# Mutating a minibinder against a peptidase M15A domain protein

Our target is the peptidase M15A C-terminal domain-containing protein.

Target sequence: MKEFFADSELACTCCGLVHMHPETRARLNVARELAGIPFILTSACRCERHNAEVGGAQDSAHLASSTREAHAVDIRVRNSRERFLVLGGLIAAGFTRIGVAKDFIHADDDPDKDPRVAWLYPARGRA

Starting binder: QITVEEIPSPDGASVTLRFSEGATLMEIFIAIAELQVRLLRRDPADEREAREMLAYVELAREALERGFSPGAVAALLREVARLQ

Folding the sequences together gives this model.
Amino acid sequence: MKEFFADSELACTCCGLVHMHPETRARLNVARELAGIPFILTSACRCERHNAEVGGAQDSAHLASSTREAHAVDIRVRNSRERFLVLGGLIAAGFTRIGVAKDFIHADDDPDKDPRVAWLYPARGRA
Amino acid sequence: QITVEEIPSPDGASVTLRFSEGATLMEIFIAIAELQVRLLRRDPADEREAREMLAYVELAREALERGFSPGAVAALLREVARLQ
Repeated sequence: MKEFFADSELACTCCGLVHMHPETRARLNVARELAGIPFILTSACRCERHNAEVGGAQDSAHLASSTREAHAVDIRVRNSRERFLVLGGLIAAGFTRIGVAKDFIHADDDPDKDPRVAWLYPARGRA
Repeated sequence: QITVEEIPSPDGASVTLRFSEGATLMEIFIAIAELQVRLLRRDPADEREAREMLAYVELAREALERGFSPGAVAALLREVARLQ
């Protein structure tokens, strides 16, 4: 399987922790291949401290620790071509949960959460 | 039956959709792309981007209505996006 992402791209930005579930990481590579454009990850693994600092839910699919694997990524989208291609790749790769915001798309396959859902993030300041 | 339904948003999301197990990948794609149109239309400055996304959605819907398979529609949309 082709690997499109270095560990540094998946790492928690505050501490460098990389602990993504292997199935999620494989699915992300499939999504990237199918989309046919580079993915710029704005979030992937989050340690507990970082998750709290960014206002993430206590059960966020991004959470990673020595005993917890992350199941989520946020992918930057800057225009409608990117929104279209990234979304298509994520769905075709089989991510079970999709969240959409103007500037990113969240995708996860967290087995502890309801599958086959999508959501629109609330409007808020996000400069 | 209903392939997509809007449900209460437990996480403070403004809209949440649930898909039935029978929903096709194309139906899921169209519904989420329509969410993206809605989010872009929150701001008039993004109307051009919203219309571009809507054009992709309308093309997909029309092709499905004319009997093209979901796979053929997906390939067409990727080709159209590639030419942009």

Every structure and outcome here is a model's prediction rather than an experimental result.

## Phenylalanine 19 to lysine, leucine 39 to phenylalanine

This double substitution in the binder sharply reduces predicted affinity, so the start remains our working design. Lys19, on strand 2, keeps the backbone pairing with target Arg116 but loses the ring's contacts with target Val117 and Ala118. On helix 1, the bulkier Phe39 trades target Val100 for Ala123. Either loss of hydrophobic packing could matter.

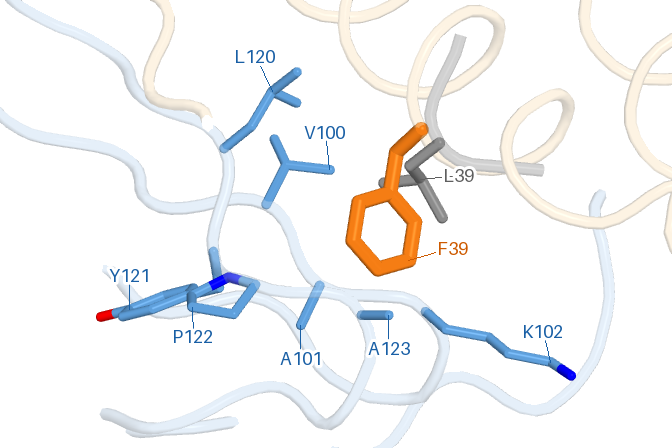
Leucine 39 to phenylalanine, with the old side chain gray, the new one orange, and target residues including Val100, Leu120 and Ala123 blue. Throughout, dashed lines are the polar contacts of just the one model drawn; only those that persist from model to model count as bonds in the text.

## Leucine 40 to glutamine, tyrosine 56 to tryptophan

For this mutant, the computed strength of binding shrinks, and we keep neither mutation. Binder Leu40 rests against target Arg83, whereas polar glutamine finds no lasting partner. On helix 2, tryptophan meets target Phe84 as tyrosine does. Farther away, binder Ser14 and Val15 lose contacts with target Leu120.

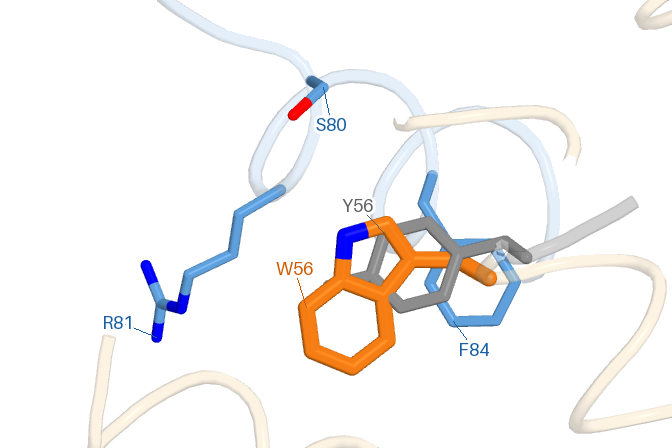
Tyrosine 56 to tryptophan, beside target Ser80, Arg81 and Phe84.

## Glutamate 21 to proline, methionine 53 to isoleucine

Here is a mutant that roughly matches the working design in predicted binding, so nothing changes. Proline in the binder's loop still touches target Arg116 but cannot form a salt bridge, suggesting that bridge is dispensable. Ile53, on helix 2, keeps target Ser80 and swaps Phe84 for Arg83.

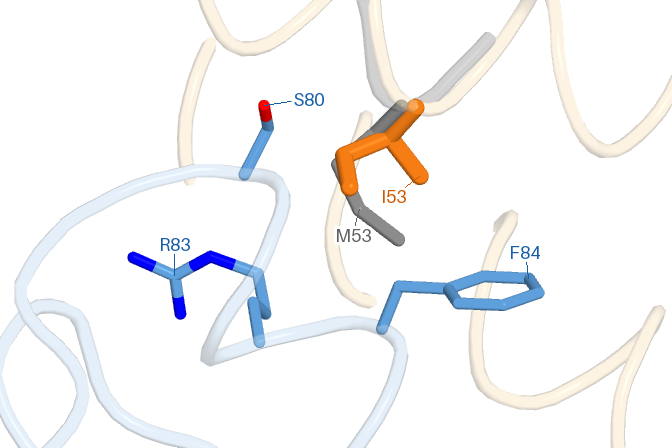
Methionine 53 to isoleucine, beside target Ser80, Arg83 and Phe84.

## Alanine 13 to valine, arginine 78 to leucine

Against the target, this mutant is predicted to perform on par with the working design, which stays. Loop position 13 loses its contact with target Trp119. On helix 3, arginine and leucine alike only graze the target near Phe84, so the hydrophobic replacement probably buries little.

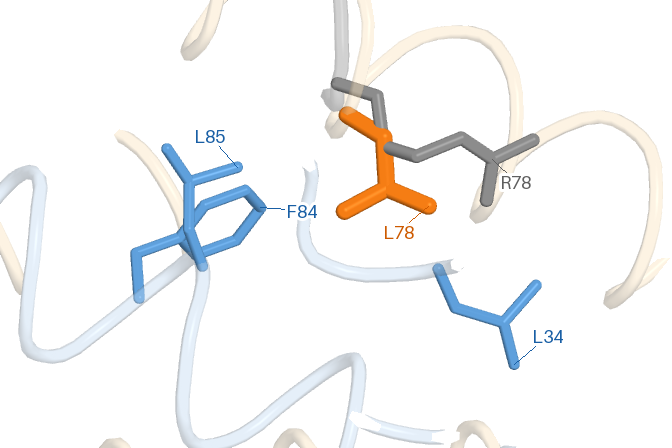
Arginine 78 to leucine, near target Leu34, Phe84 and Leu85.

## Isoleucine 32 to methionine, leucine 39 to arginine

When we assess binding, this mutant is expected to hold far less strongly than the working design, and we drop it. Binder Met32 keeps isoleucine's hydrophobic partners and adds target Ile91. Binder Arg39 leaves target Val100, Ala101 and Lys102 to hydrogen-bond with the target backbone at Tyr121 and Pro122. A charge may suit leucine's niche poorly, though we cannot separate the mutations.

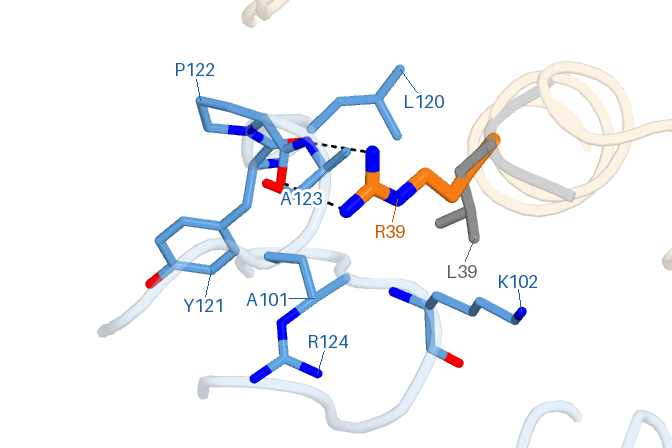
Leucine 39 to arginine, with target Lys102, Leu120, Tyr121 and Pro122.

## Leucine 17 to isoleucine, glutamate 49 to glutamine

These substitutions are about neutral for modelled affinity and are not carried forward. Binder position 17 pairs with target Ala118 through its backbone, which either residue can do. On helix 2, Gln49 gives up some bonding to target Ser80 and replaces the salt bridge to target Arg83 with a hydrogen bond, which may be enough.

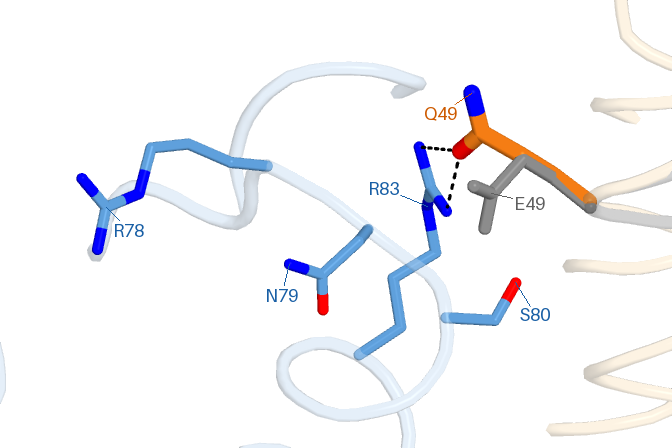
Glutamate 49 to glutamine, beside target Asn79, Ser80 and Arg83.

## Arginine 42 to leucine, glutamate 52 to glutamine

For this mutant, predicted binding strength persists, and the working design stands. Arg42, on helix 1, touches target Leu120 and Ala123 and bonds to the backbone of target Tyr121. Leucine does none of this, so those contacts look expendable. Binder Gln52 lies against target Ser80, just as glutamate does.

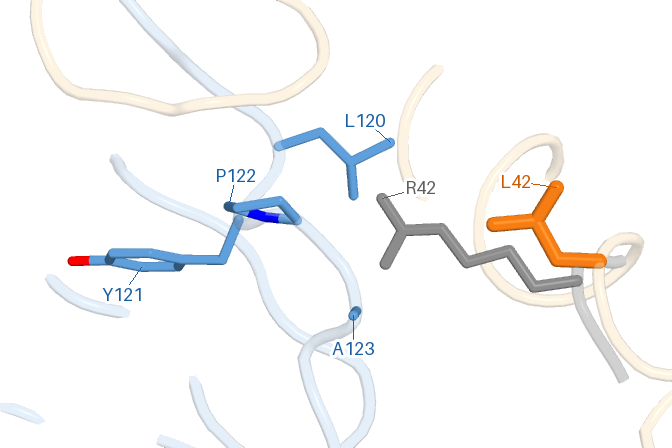
Arginine 42 to leucine, near target Leu120, Tyr121 and Ala123.

## Leucine 35 to methionine, glutamine 84 to tyrosine

The binder carrying these mutations is level with the working design in computed binding, and we leave them behind. Flexible Met35, on helix 1, adds target Ala118 and Leu120 to its partners, perhaps offset by lost contacts at binder Ala13, Ser14 and Phe19. The binder's terminal tyrosine merely brushes target Arg81.

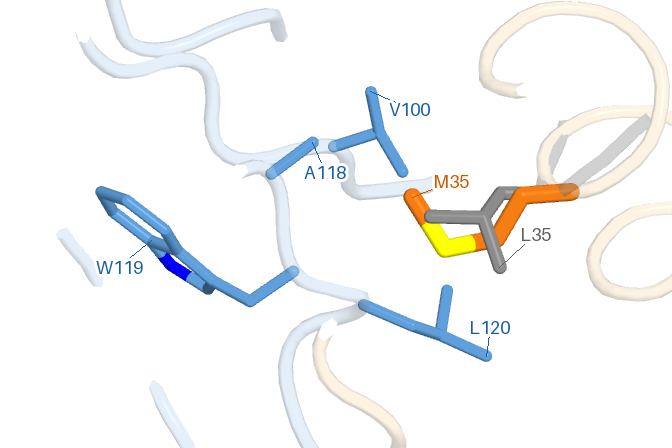
Leucine 35 to methionine, with target Val100, Ala118, Trp119 and Leu120.

## Isoleucine 32 to aspartate, alanine 81 to proline

This mutant performs far worse than the working design in the prediction, and we discard it. The model cannot place it reliably, so we have no new contacts to read. Binder Ile32 normally sits among target Leu87, Ile98 and Ala118, an awkward place for a charge. Binder Ala81 contacts target Arg81, Phe84 and Leu85, and proline could distort helix 3 there.

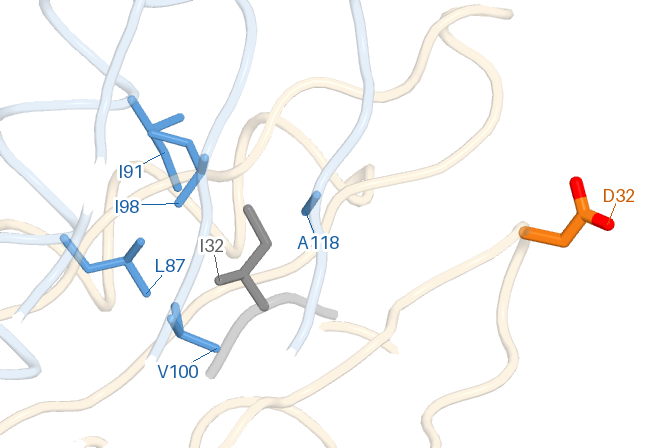
Isoleucine 32 to aspartate, with the mutant laid onto the earlier pose beside target Leu87, Ile98 and Ala118.

## Glutamate 21 to tryptophan, leucine 40 to tyrosine

As for this mutant's binding, it is predicted to be much weaker, so the working design stays. Binder Trp21 lies against target Pro115 and Arg116 without a salt bridge. Binder Tyr40 leaves target Arg83 for Leu120, Tyr121 and Ala123, while binder residues 13 to 15 lose contacts. The larger rings may be forcing the binder to shift.

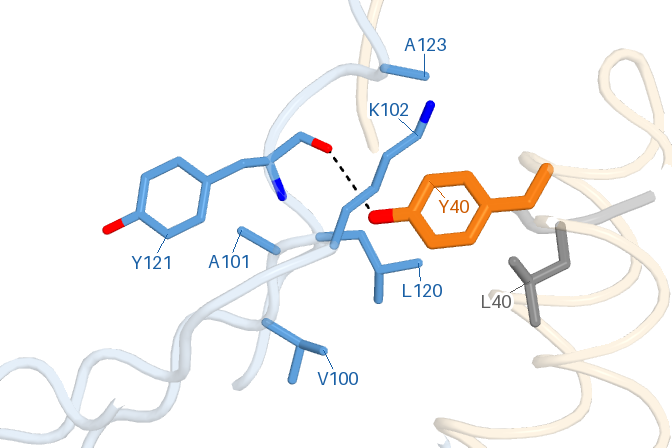
Leucine 40 to tyrosine, with the old binder laid onto the new pose near target Leu120, Tyr121 and Ala123.

## Isoleucine 32 to aspartate, glutamine 36 to glutamate

This pair is roughly neutral for predicted affinity and is not adopted. Neither acid on helix 1 holds on to the target, so Ile32's hydrophobic contacts and Gln36's contact with target Val100 vanish. The binder takes a different pose, so we cannot conclude that aspartate fits the original site. The contacts do not explain this outcome.

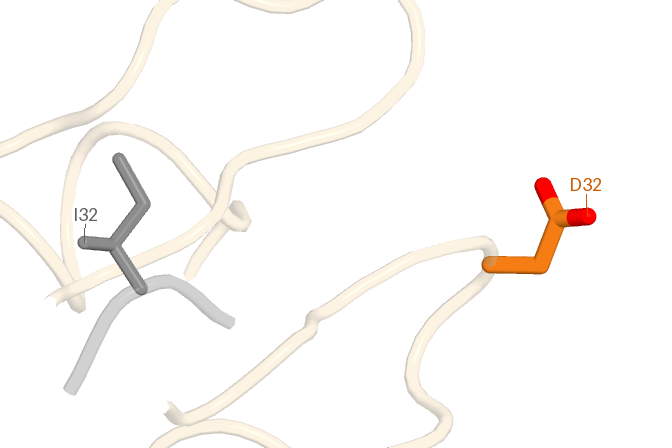
Isoleucine 32 to aspartate, with the old binder laid onto the new pose and no target residue close enough to draw.

## Alanine 33 to serine, arginine 78 to alanine

For this mutant, modelled binding strength grows, and it becomes our working design. Yet Ser33, on helix 1, only skims target Phe84 and Leu87, and binder Ala78 loses even arginine's faint contacts. Elsewhere, binder Tyr56 gains target Ser80 and Arg81, and binder Leu35 gains target Leu120, while helix 3 gives up some packing. The benefit may be indirect, through resettling of the helices, and neither mutation alone gets the credit.

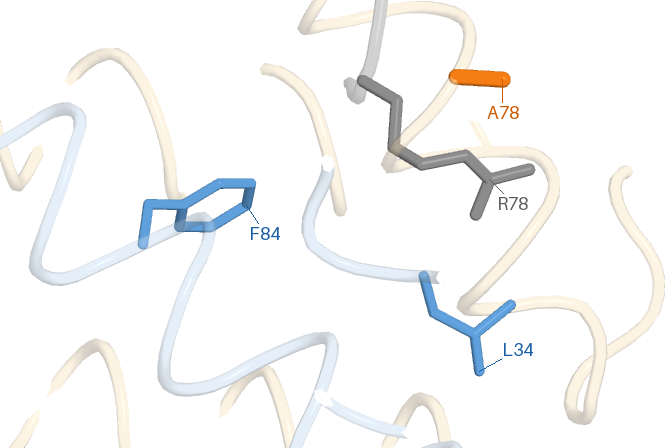
Arginine 78 to alanine, near target Leu34 and Phe84.

## Isoleucine 28 to leucine, tyrosine 56 to threonine

Here the mutant underperforms the new working design in predicted binding, and we set it aside. Leu28, on helix 1, hardly reaches target Ile91, which isoleucine presses against. Binder Thr56 keeps target Phe84 but loses Ser80 and Arg81, probably because it is too short to span them.

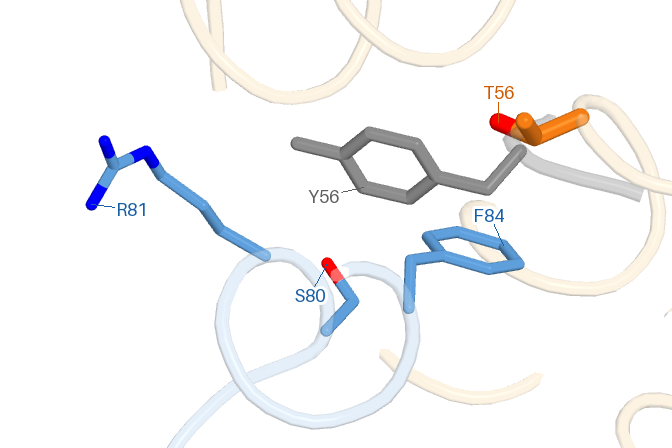
Tyrosine 56 to threonine, beside target Ser80, Arg81 and Phe84.

## Leucine 17 to phenylalanine, valine 57 to isoleucine

Against the target, computed performance is on par with the working design, which we retain. Binder position 17 again keeps its backbone bond to target Ala118 despite a new side chain. On helix 2, position 57 stays at the fringe of target Phe84, so the added bulk seems to find little use.

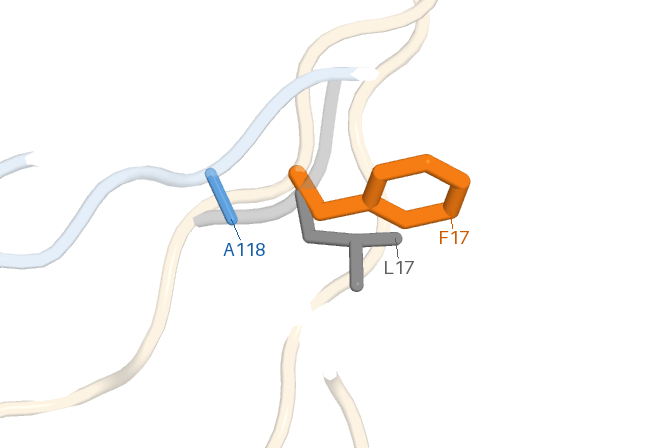
Leucine 17 to phenylalanine, beside target Ala118.

## Alanine 13 to glutamate, glutamine 36 to leucine

Assessed for binding, this mutant is predicted to hold more strongly than the working design, and it takes that role. Binder Ala13 makes only glancing contacts, whereas glutamate forms a salt bridge with target Arg126. Binder Leu36 keeps glutamine's partners, target Arg83 and Val100, and plausibly suits the valine and the arginine's carbon chain better. Either mutation, or both, could be responsible.

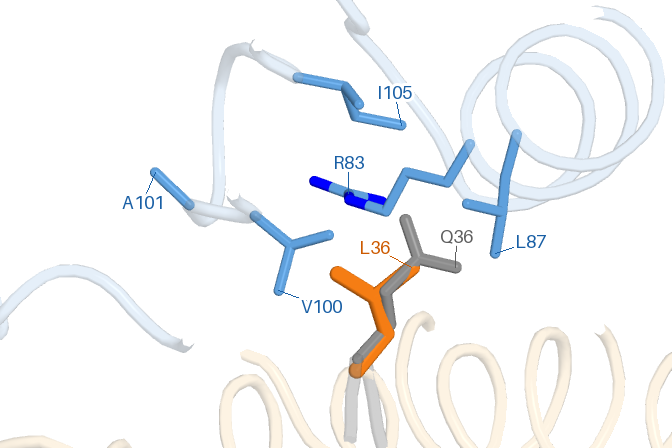
Glutamine 36 to leucine, with target Arg83, Leu87 and Val100.

## Phenylalanine 19 to tyrosine, leucine 39 to isoleucine

These substitutions reduce expected affinity, and we keep neither. Both positions retain their partners, with binder Tyr19 adding target Val117 and binder Ile39 adding target Val100, so the local contacts do not explain the decline. Losses elsewhere, at binder Leu35, Leu77 and Val80, may contribute.

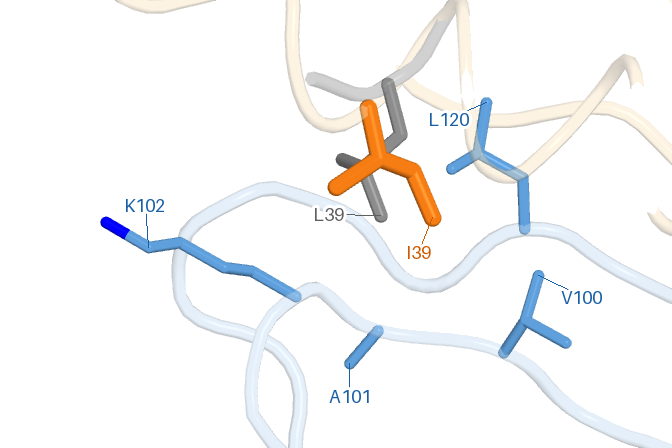
Leucine 39 to isoleucine, with target Val100, Ala101, Lys102 and Leu120.

## Arginine 18 to glutamine, alanine 60 to tyrosine

For this mutant, predicted binding strength shrinks greatly, and the working design stays. Arg18, on strand 2, forms a salt bridge with target Asp114 and leans on target Val117; glutamine instead bonds to the target backbone at Pro115 and Arg116. Tyr60, on helix 2, reaches target Phe84, but binder Val73 and Leu76 lose their packing, perhaps because the ring crowds helix 3.

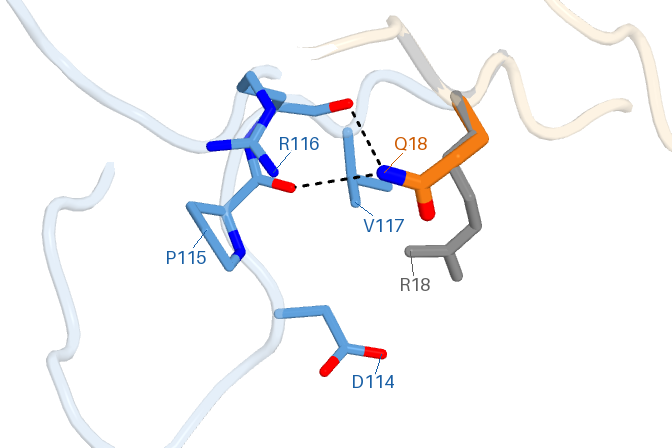
Arginine 18 to glutamine, beside target Asp114, Pro115, Arg116 and Val117.

## The resulting design and what this target wants

Our best design carries alanine 13 to glutamate, alanine 33 to serine, glutamine 36 to leucine and arginine 78 to alanine. It is predicted to bind far better than the start, with a confidently modelled interface.

Final binder: QITVEEIPSPDGESVTLRFSEGATLMEIFIAISELLVRLLRRDPADEREAREMLAYVELAREALERGFSPGAVAALLAEVARLQ

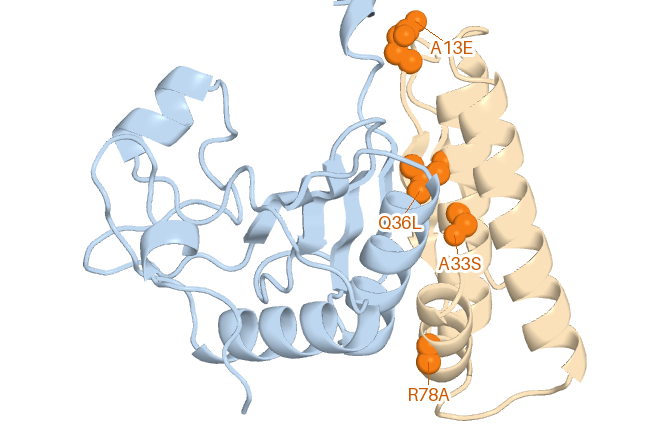
The final complex, with the target pale blue, the binder pale orange and the side chains that differ from the start as orange spheres.

So what do the predictions favor? First, a strand whose backbone at Val15, Leu17 and Phe19 pairs with target Leu120, Ala118 and Arg116. Second, a hydrophobic face on helix 1: Leu25, Ile28, Phe29 and Ile32 cover the patch around target Leu87 and Ile91, while binder Leu36, Leu39 and Leu40 extend across target Arg83, Val100 and Leu120. Third, nonpolar and aromatic side chains around target Phe84, from binder Met53, Tyr56, Leu76 and Val80. Around these, binder Glu13, Arg18 and Asp46 meet opposite charges on target Arg126, Asp114 and Lys102, although the charges at binder positions 21, 42 and 49 appear replaceable.

The predictions also favor keeping binder Phe19, Leu39, Leu40 and Tyr56, since every mutant altering them fares worse. They caution against losing binder Arg18, adding bulk at 60, placing proline at 81, or putting an acid at 32 if we want this pose. Because the mutations come in pairs, each of these single-position lessons remains an inference.